The target was 7,8-dihydroneopterin aldolase from Lactobacillales.

Target sequence: MYTIRVQNMQFHGHIGVLPEEKKVGQTLQVDLEVVINAVPVADQLASTVSYGDFYPIVEKIIDENHVNLVETLAQKILTAIKQLDSRIQTVTVRIRKLNLPVDGVFNNVEIEMKQS

Starting nanobody, numbered sequentially along its chain: QVQLVESGGGLVQAGGSLRLSCAASGSTADIIPMGWYRQAPGKQRELVAAITRSGYIQYGDFVKGRFTISRGNAKNTVYLQMNSLSVEDTAVYYCAALNVDSDYNVKRYWGQGTQVTVSS

This is the structural model for those sequences.
Amino acid sequence: MYTIRVQNMQFHGHIGVLPEEKKVGQTLQVDLEVVINAVPVADQLASTVSYGDFYPIVEKIIDENHVNLVETLAQKILTAIKQLDSRIQTVTVRIRKLNLPVDGVFNNVEIEMKQS
Amino acid sequence: QVQLVESGGGLVQAGGSLRLSCAASGSTADIIPMGWYRQAPGKQRELVAAITRSGYIQYGDFVKGRFTISRGNAKNTVYLQMNSLSVEDTAVYYCAALNVDSDYNVKRYWGQGTQVTVSS
């Protein structure tokens, strides 16, 4: 059993309820963790299920969905990534909305969702 | 219902170059990335290069600087220009395409493969 982690993929998304979020958009950072339930021939499995397939899916979903909630985006990502290979046991997605540097309270909001 | 056909493989001397091509046919409207994987005898299949619909390109770690992926005017054709080939590049090269429909149903397609053999 192996885990593929793709950390800090960056996209420009138009997500949220605020007018600025919808009109101007913002940088979204996305992490994926993909647990593959397979016999240990790890290099072969990693070569067949590679991070090269993850990025285009996430990109399409972010580009095509101007939704209010990051959770809606995360659910679509989970569903699509889970379908890439029947050996995928668990997908975890984390999406971070980045705040402007002048926000001294916190720098981002992160949502984590998991699908088995 | 996507078929992928590779061509351009063959025998080449070390230091030489080859250009692979892949044409997709059938229900191609929802293909997002196309790309190339390779598998050497006794080795695992590994990513060589992929190009998305938006033009974003990703290469396998071993490839940077030597190979170039491009997408043809026909939209459903991708090319792999391979330069500075070494014996370690000997493998079957597979074209791959990922189809993601409007409901985000995902299907992956593979070509039959084209042999690349690099002799010393």

All structures and binding changes described here were computed, not measured.

## Round 1: T52→S

The binder's T52, in the CDR2 loop, rested against P56 on a target helix. The predicted verdict on T52→S was improved binding, and the mutation was carried forward. Serine still touched P56, and the binder's Q58 gained a hydrogen bond to the backbone of target G52. Serine keeps threonine's hydroxyl but lacks its methyl group, which may have let the loop settle more comfortably.

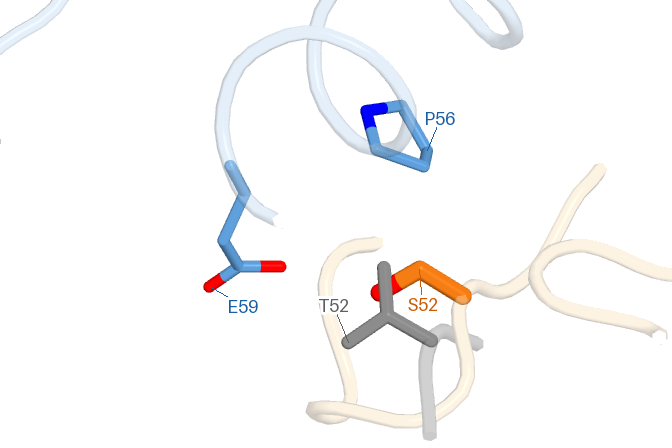
T52→S beside target P56 and E59, with the old side chain gray, the new one orange and target residues blue. Dashes in these pictures mark polar contacts in a single prediction; only those that persist from model to model count as bonds in the text.

## Round 2: Q58→V and R108→L

The binder's Q58, in CDR2, lay against target Y51 and G52 and hydrogen-bonded to the G52 backbone. Its R108, in CDR3, formed a salt bridge with target D53. Predicted binding after Q58→V and R108→L was far weaker than for the best design so far. The variant could not be placed reliably on the target. Both mutations removed polar groups, but this round could not separate their effects.

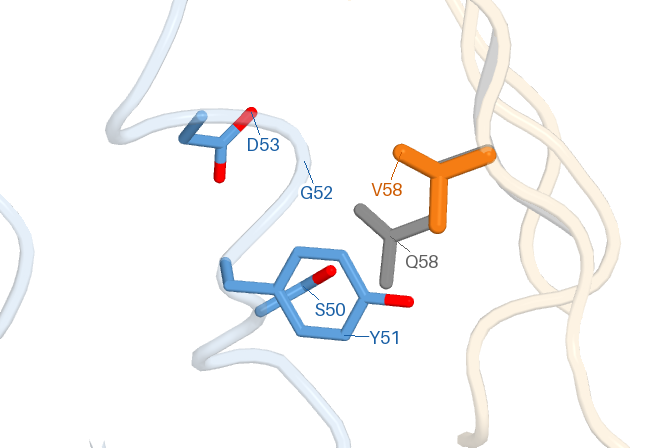
Q58→V laid onto the earlier design's pose, with target S50, Y51, G52 and D53.

## Round 3: Q58→K

Q58→K changed only the binder's glutamine beside target Y51 and G52. In its presence, modelled binding appeared greatly diminished. No trustworthy arrangement of the complex emerged, so there were no new contacts to inspect. A long, charged side chain may be a poor match for a surface formed by an aromatic residue and a glycine.

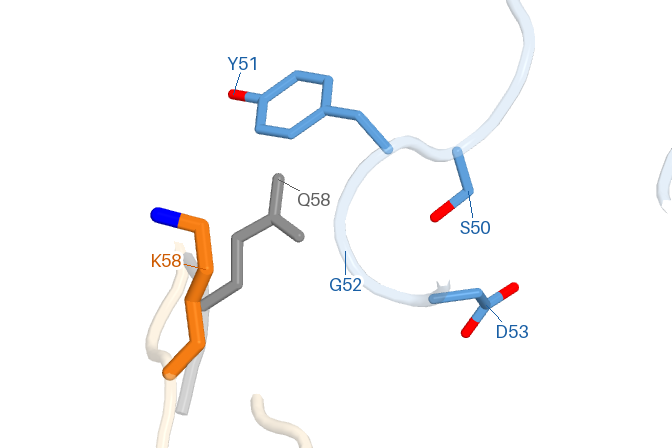
Q58→K near target S50, Y51, G52 and D53.

## Round 4: V106→L

The binder's V106, in CDR3, nestled against target A80, Q83 and L84, with its backbone hydrogen-bonded to Q83. The V106→L variant was predicted to bind much less tightly than the best design so far. Its position on the target was uncertain. Leucine is also hydrophobic and only one carbon larger, and the contacts did not explain so large a loss.

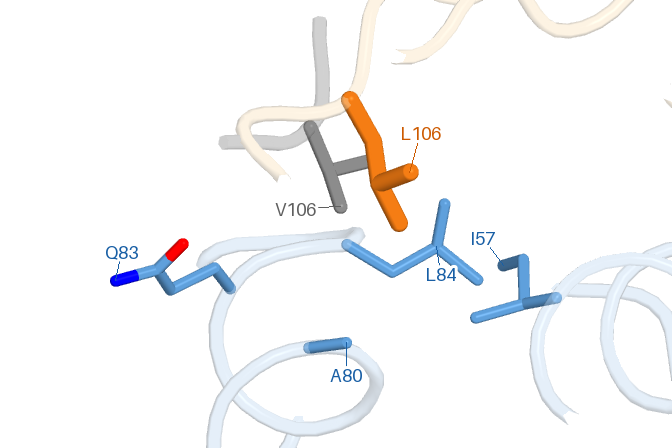
V106→L among target I57, A80, Q83 and L84.

## Round 5: R108→L

R108→L, this time alone, replaced the binder's arginine that paired with target D53. With leucine installed, the nanobody was expected to be a far inferior binder. It had no dependable placement on the target. Leucine cannot form a salt bridge, so losing the charge pairing was the likely cause. This mutation would have been enough to account for round 2, leaving the effect of Q58→V open.

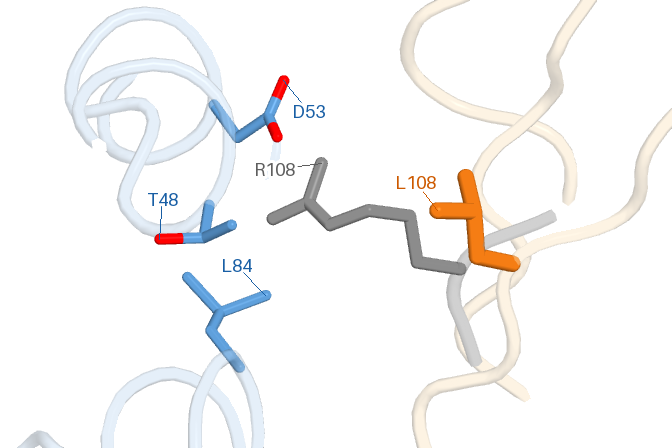
R108→L with target T48, D53 and L84.

## Round 6: Y104→F

The binder's Y104, in CDR3, lay against target K60, I61 and N65. It hydrogen-bonded to target E64 and N65 through its side chain and to Q83 through its backbone. The computed outcome of Y104→F was a large loss of binding. The new contacts could not be resolved. Phenylalanine lacks only tyrosine's hydroxyl, which suggested that the hydrogen bonds from this group mattered greatly.

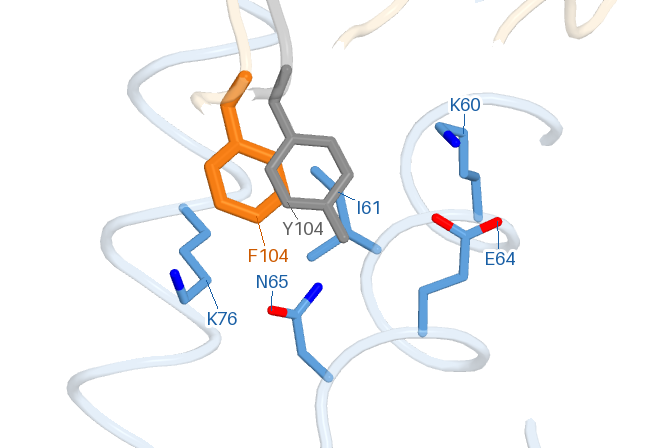
Y104→F beside target K60, I61, E64, N65 and K76.

## Round 7: Y104→R

Y104→R replaced the same binder tyrosine, the partner of target E64 and N65, with a positively charged residue. The predicted verdict was much worse binding, and no clear binding geometry emerged. Arginine can donate hydrogen bonds, but its flexible chain probably could not stand in for a hydroxyl held on a rigid ring. The nearby target lysines K60 and K76 may also have repelled it.

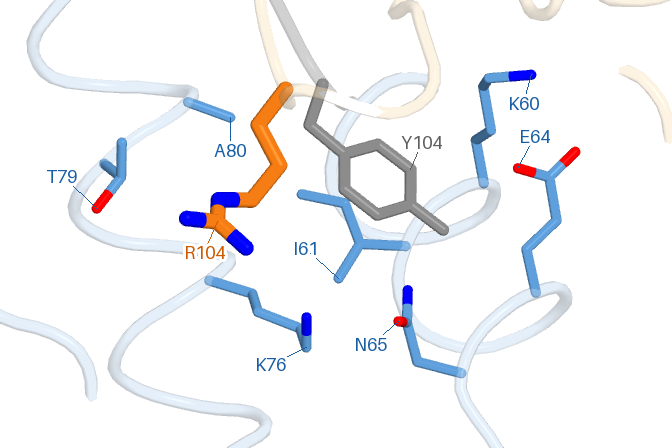
Y104→R with target residues including K60, E64, N65 and K76.

## Round 8: Y56→W

The binder's Y56, in CDR2, leaned on target Y55. Predicted binding after Y56→W was stronger, and the mutation joined T52→S in the best design so far. Tryptophan kept the Y55 contact and also reached target G52 and P56. Its larger ring system probably covered more of this helix, where glycine's lack of a side chain leaves room for a flat group to approach.

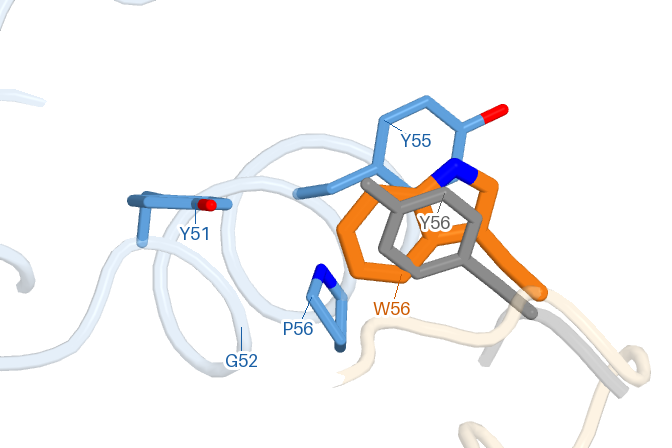
Y56→W against target Y51, G52, Y55 and P56.

## Round 9: Q58→N and R108→I

In the updated design, the binder's Q58 touched target Y51 and G52 and hydrogen-bonded to S50 and the G52 backbone. Its R108 paired with target D53 and hydrogen-bonded to the T48 backbone. In the presence of Q58→N and R108→I, modelled binding appeared sharply diminished. The complex had no reliable structure. Loss of the salt bridge would fit round 5, although the shorter amide at position 58 could also have contributed.

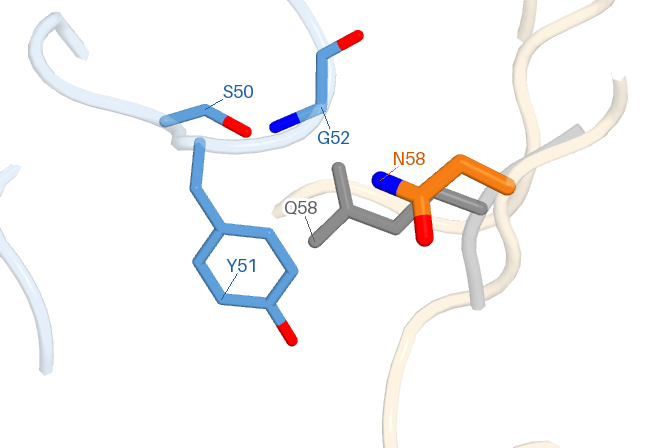
Q58→N near target S50, Y51 and G52.

## Round 10: A50→Y and Y104→R

The binder's A50, in CDR2, had no consistent contact with the target, while its Y104 kept its hydrogen bonds and lay against target K60, I61, N65 and K76. The variant with A50→Y and Y104→R was predicted to bind far less tightly than the best design so far. Where it would sit remained unclear. Y104→R had already fared badly alone, so little could be learned about A50→Y except that it offered no rescue.

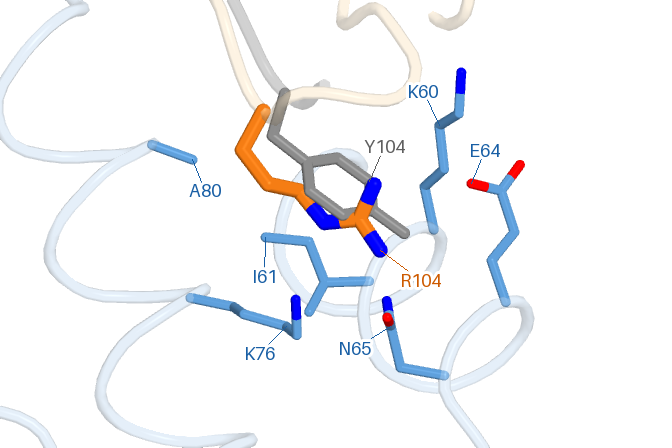
Y104→R among target K60, I61, E64, N65, K76 and A80.

## Round 11: V106→L

V106→L was tried again, now alongside the binder's W56. Here the valine touched target A80 and Q83, with a backbone hydrogen bond to Q83. With leucine installed, the nanobody was expected to be a roughly equivalent binder, and valine was retained.

Leucine kept the Q83 interactions and traded target A80 for I57 and L84. Elsewhere, the binder's Y37 and L47 gained contacts with target S50 and Y51, respectively, while the binder's Q44, Q58 and R108 lost hydrogen bonds. These shifts may have cancelled out. The contrast with round 4 suggested a dependence on the surrounding sequence, or uncertainty in the predictions.

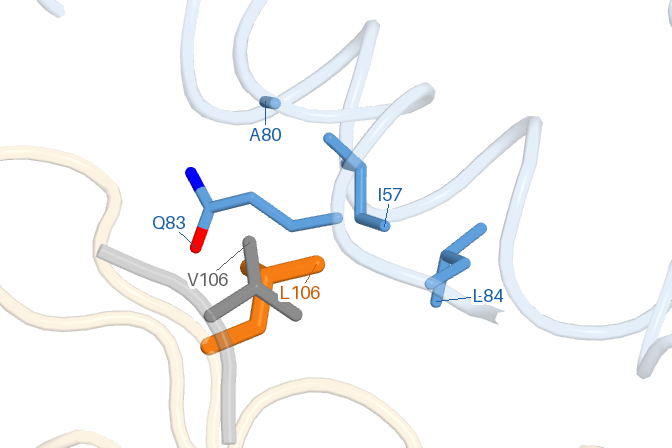
V106→L beside target I57, A80, Q83 and L84.

## Round 12: L98→W

The binder's L98, in CDR3, was tucked against target D53, I57 and L84. The computed outcome of L98→W was a large loss of binding. No convincing bound arrangement was found. Leucine seemed to occupy a confined space between helical residues, where tryptophan's bulky rings probably could not fit.

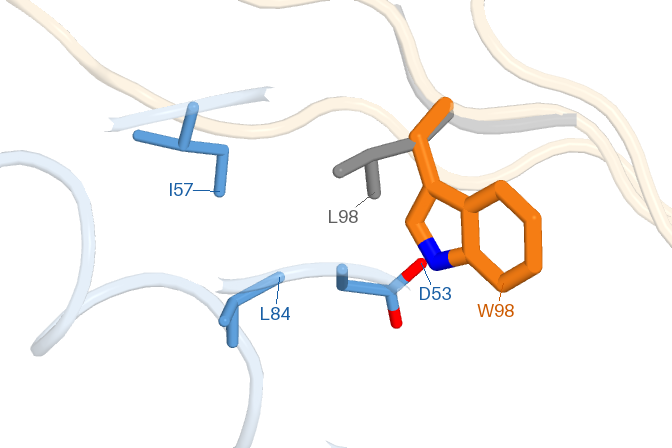
L98→W laid onto the earlier design's pose, with target D53, I57 and L84.

## Round 13: V106→M

V106→M put a longer, flexible side chain in place of the binder's valine beside target A80 and Q83. The predicted verdict was worse binding. Methionine touched target I57, A80 and L84, but the Q83 contact and backbone hydrogen bond were gone. The binder's W56 and Q58 also lost their hold on target G52. The extra length may have nudged the nanobody out of position.

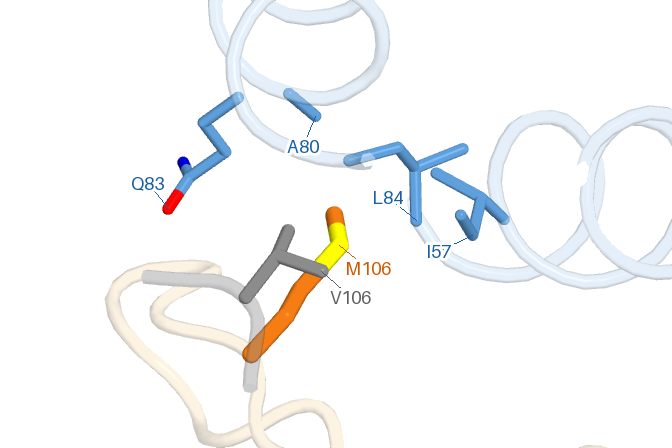
V106→M among target I57, A80, Q83 and L84.

## Round 14: D101→Q and V106→Y

In the binder's CDR3, D101 only grazed target K60, while V106 sat against target A80 and Q83. Predicted binding after D101→Q and V106→Y was far weaker. The modelled complex was too uncertain to show new contacts. Tyrosine may have crowded the valine's site, or removing a negative charge near K60 may have hurt, but neither mutation was tested alone.

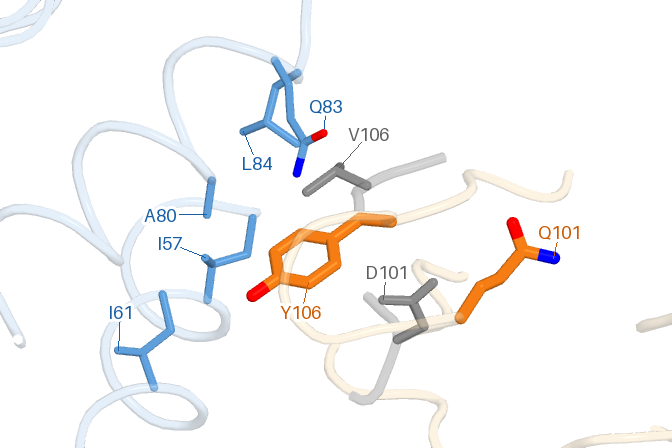
V106→Y and D101→Q with target I57, I61, A80, Q83 and L84.

## Round 15: L98→V and Y104→F

The binder's L98 touched target D53, I57 and L84, and its Y104 hydrogen-bonded to target E64 and N65. In the presence of L98→V and Y104→F, modelled binding appeared greatly diminished.

Valine no longer reached target I57. Phenylalanine stayed against target I61, N65 and K76 and kept the backbone bond to Q83, but lost the K60 contact and the side-chain hydrogen bonds. The binder's Q58 also lost its bond to target G52. Gains elsewhere, including a salt bridge from binder D30 to target K60, did not compensate. The missing hydroxyl was a likely cause given round 6, while valine's share remained unknown.

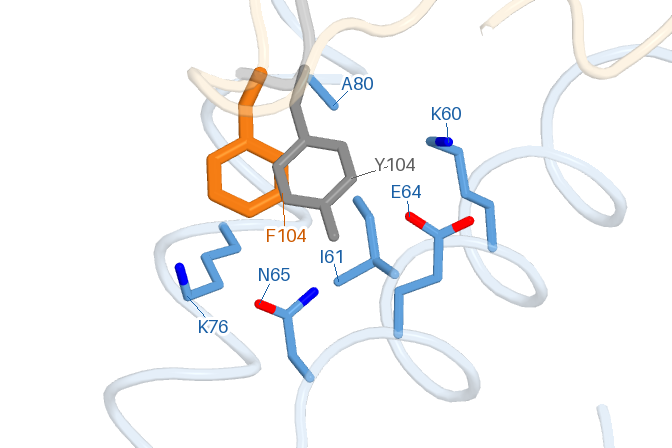
Y104→F near target K60, I61, E64, N65, K76 and A80.

## Round 16: R108→L

R108→L was repeated in the binder carrying W56, where the arginine engaged target D53 and the T48 backbone. The variant was predicted to bind much less tightly than the best design so far. As in round 5, it could not be positioned with any certainty, probably because leucine could supply neither polar interaction.

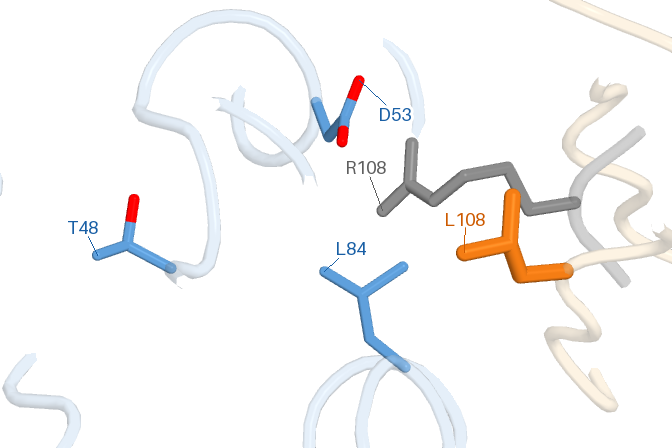
R108→L beside target T48, D53 and L84.

## Round 17: P33→V and Q58→V

The binder's P33, in CDR1, rested on target P56. Its Q58 touched target Y51 and G52 and hydrogen-bonded to S50 and the G52 backbone. With P33→V and Q58→V installed, the nanobody was expected to be a superior binder, and both mutations were kept.

The new V33 still touched target P56, and V58 stayed against target Y51 and G52 without glutamine's hydrogen bonds. The binder's Q44 gained a hydrogen bond to the backbone of target V41, and its V106 reached target L84. Less favorably, the binder's I32 lost contact with target K60, and its R53 came close to that like-charged lysine. Compact hydrophobic packing seemed sufficient at position 58, but neither mutation could be credited separately.

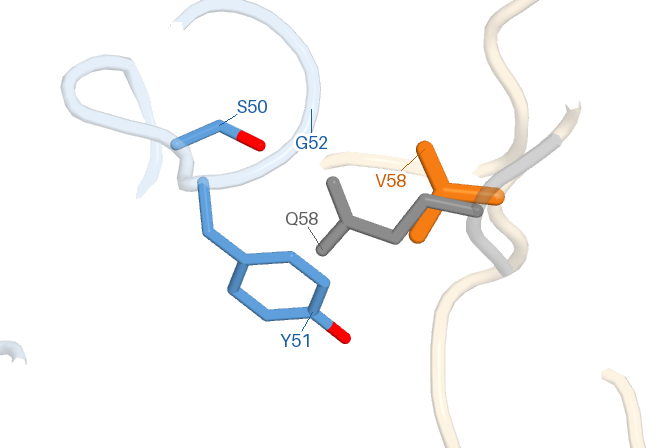
Q58→V against target S50, Y51 and G52.

## The final design

The best design overall carried P33→V, T52→S, Y56→W and Q58→V. It was predicted to bind far better than the starting nanobody, with a confidently modelled interface.

Final sequence: QVQLVESGGGLVQAGGSLRLSCAASGSTADIIVMGWYRQAPGKQRELVAAISRSGWIVYGDFVKGRFTISRGNAKNTVYLQMNSLSVEDTAVYYCAALNVDSDYNVKRYWGQGTQVTVSS

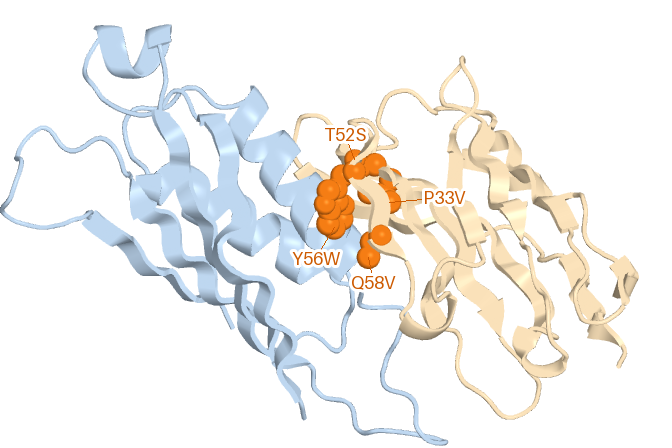
The whole final complex, with the target pale blue, the binder pale orange and the side chains changed from the start as orange spheres.

## What this target wants from a binder

The predictions favored a CDR3 with specific polar anchors: tyrosine at 104 to hydrogen-bond with target E64 and N65, and arginine at 108 to pair with target D53. Alongside these, they favored modest hydrophobic side chains, with leucine at 98 against target I57 and L84, and valine at 106 against target A80, Q83 and L84.

Along the target helix from Y51 to P56, they favored a small serine at binder position 52, a broad tryptophan at 56, and valines at 33 and 58, which were supported only as a pair. The binder's S54 also hydrogen-bonded to target E59, and its framework met the target loop from V41 to T48, though no round mutated those binder residues.

The predictions argued against removing the binder's hydroxyl at 104 or its charge at 108, and against arginine at 104, lysine at 58 or tryptophan at 98. Enlarging position 106 never helped, with leucine at best neutral. Added bulk was favored only at 56, where a larger ring could spread along the helix.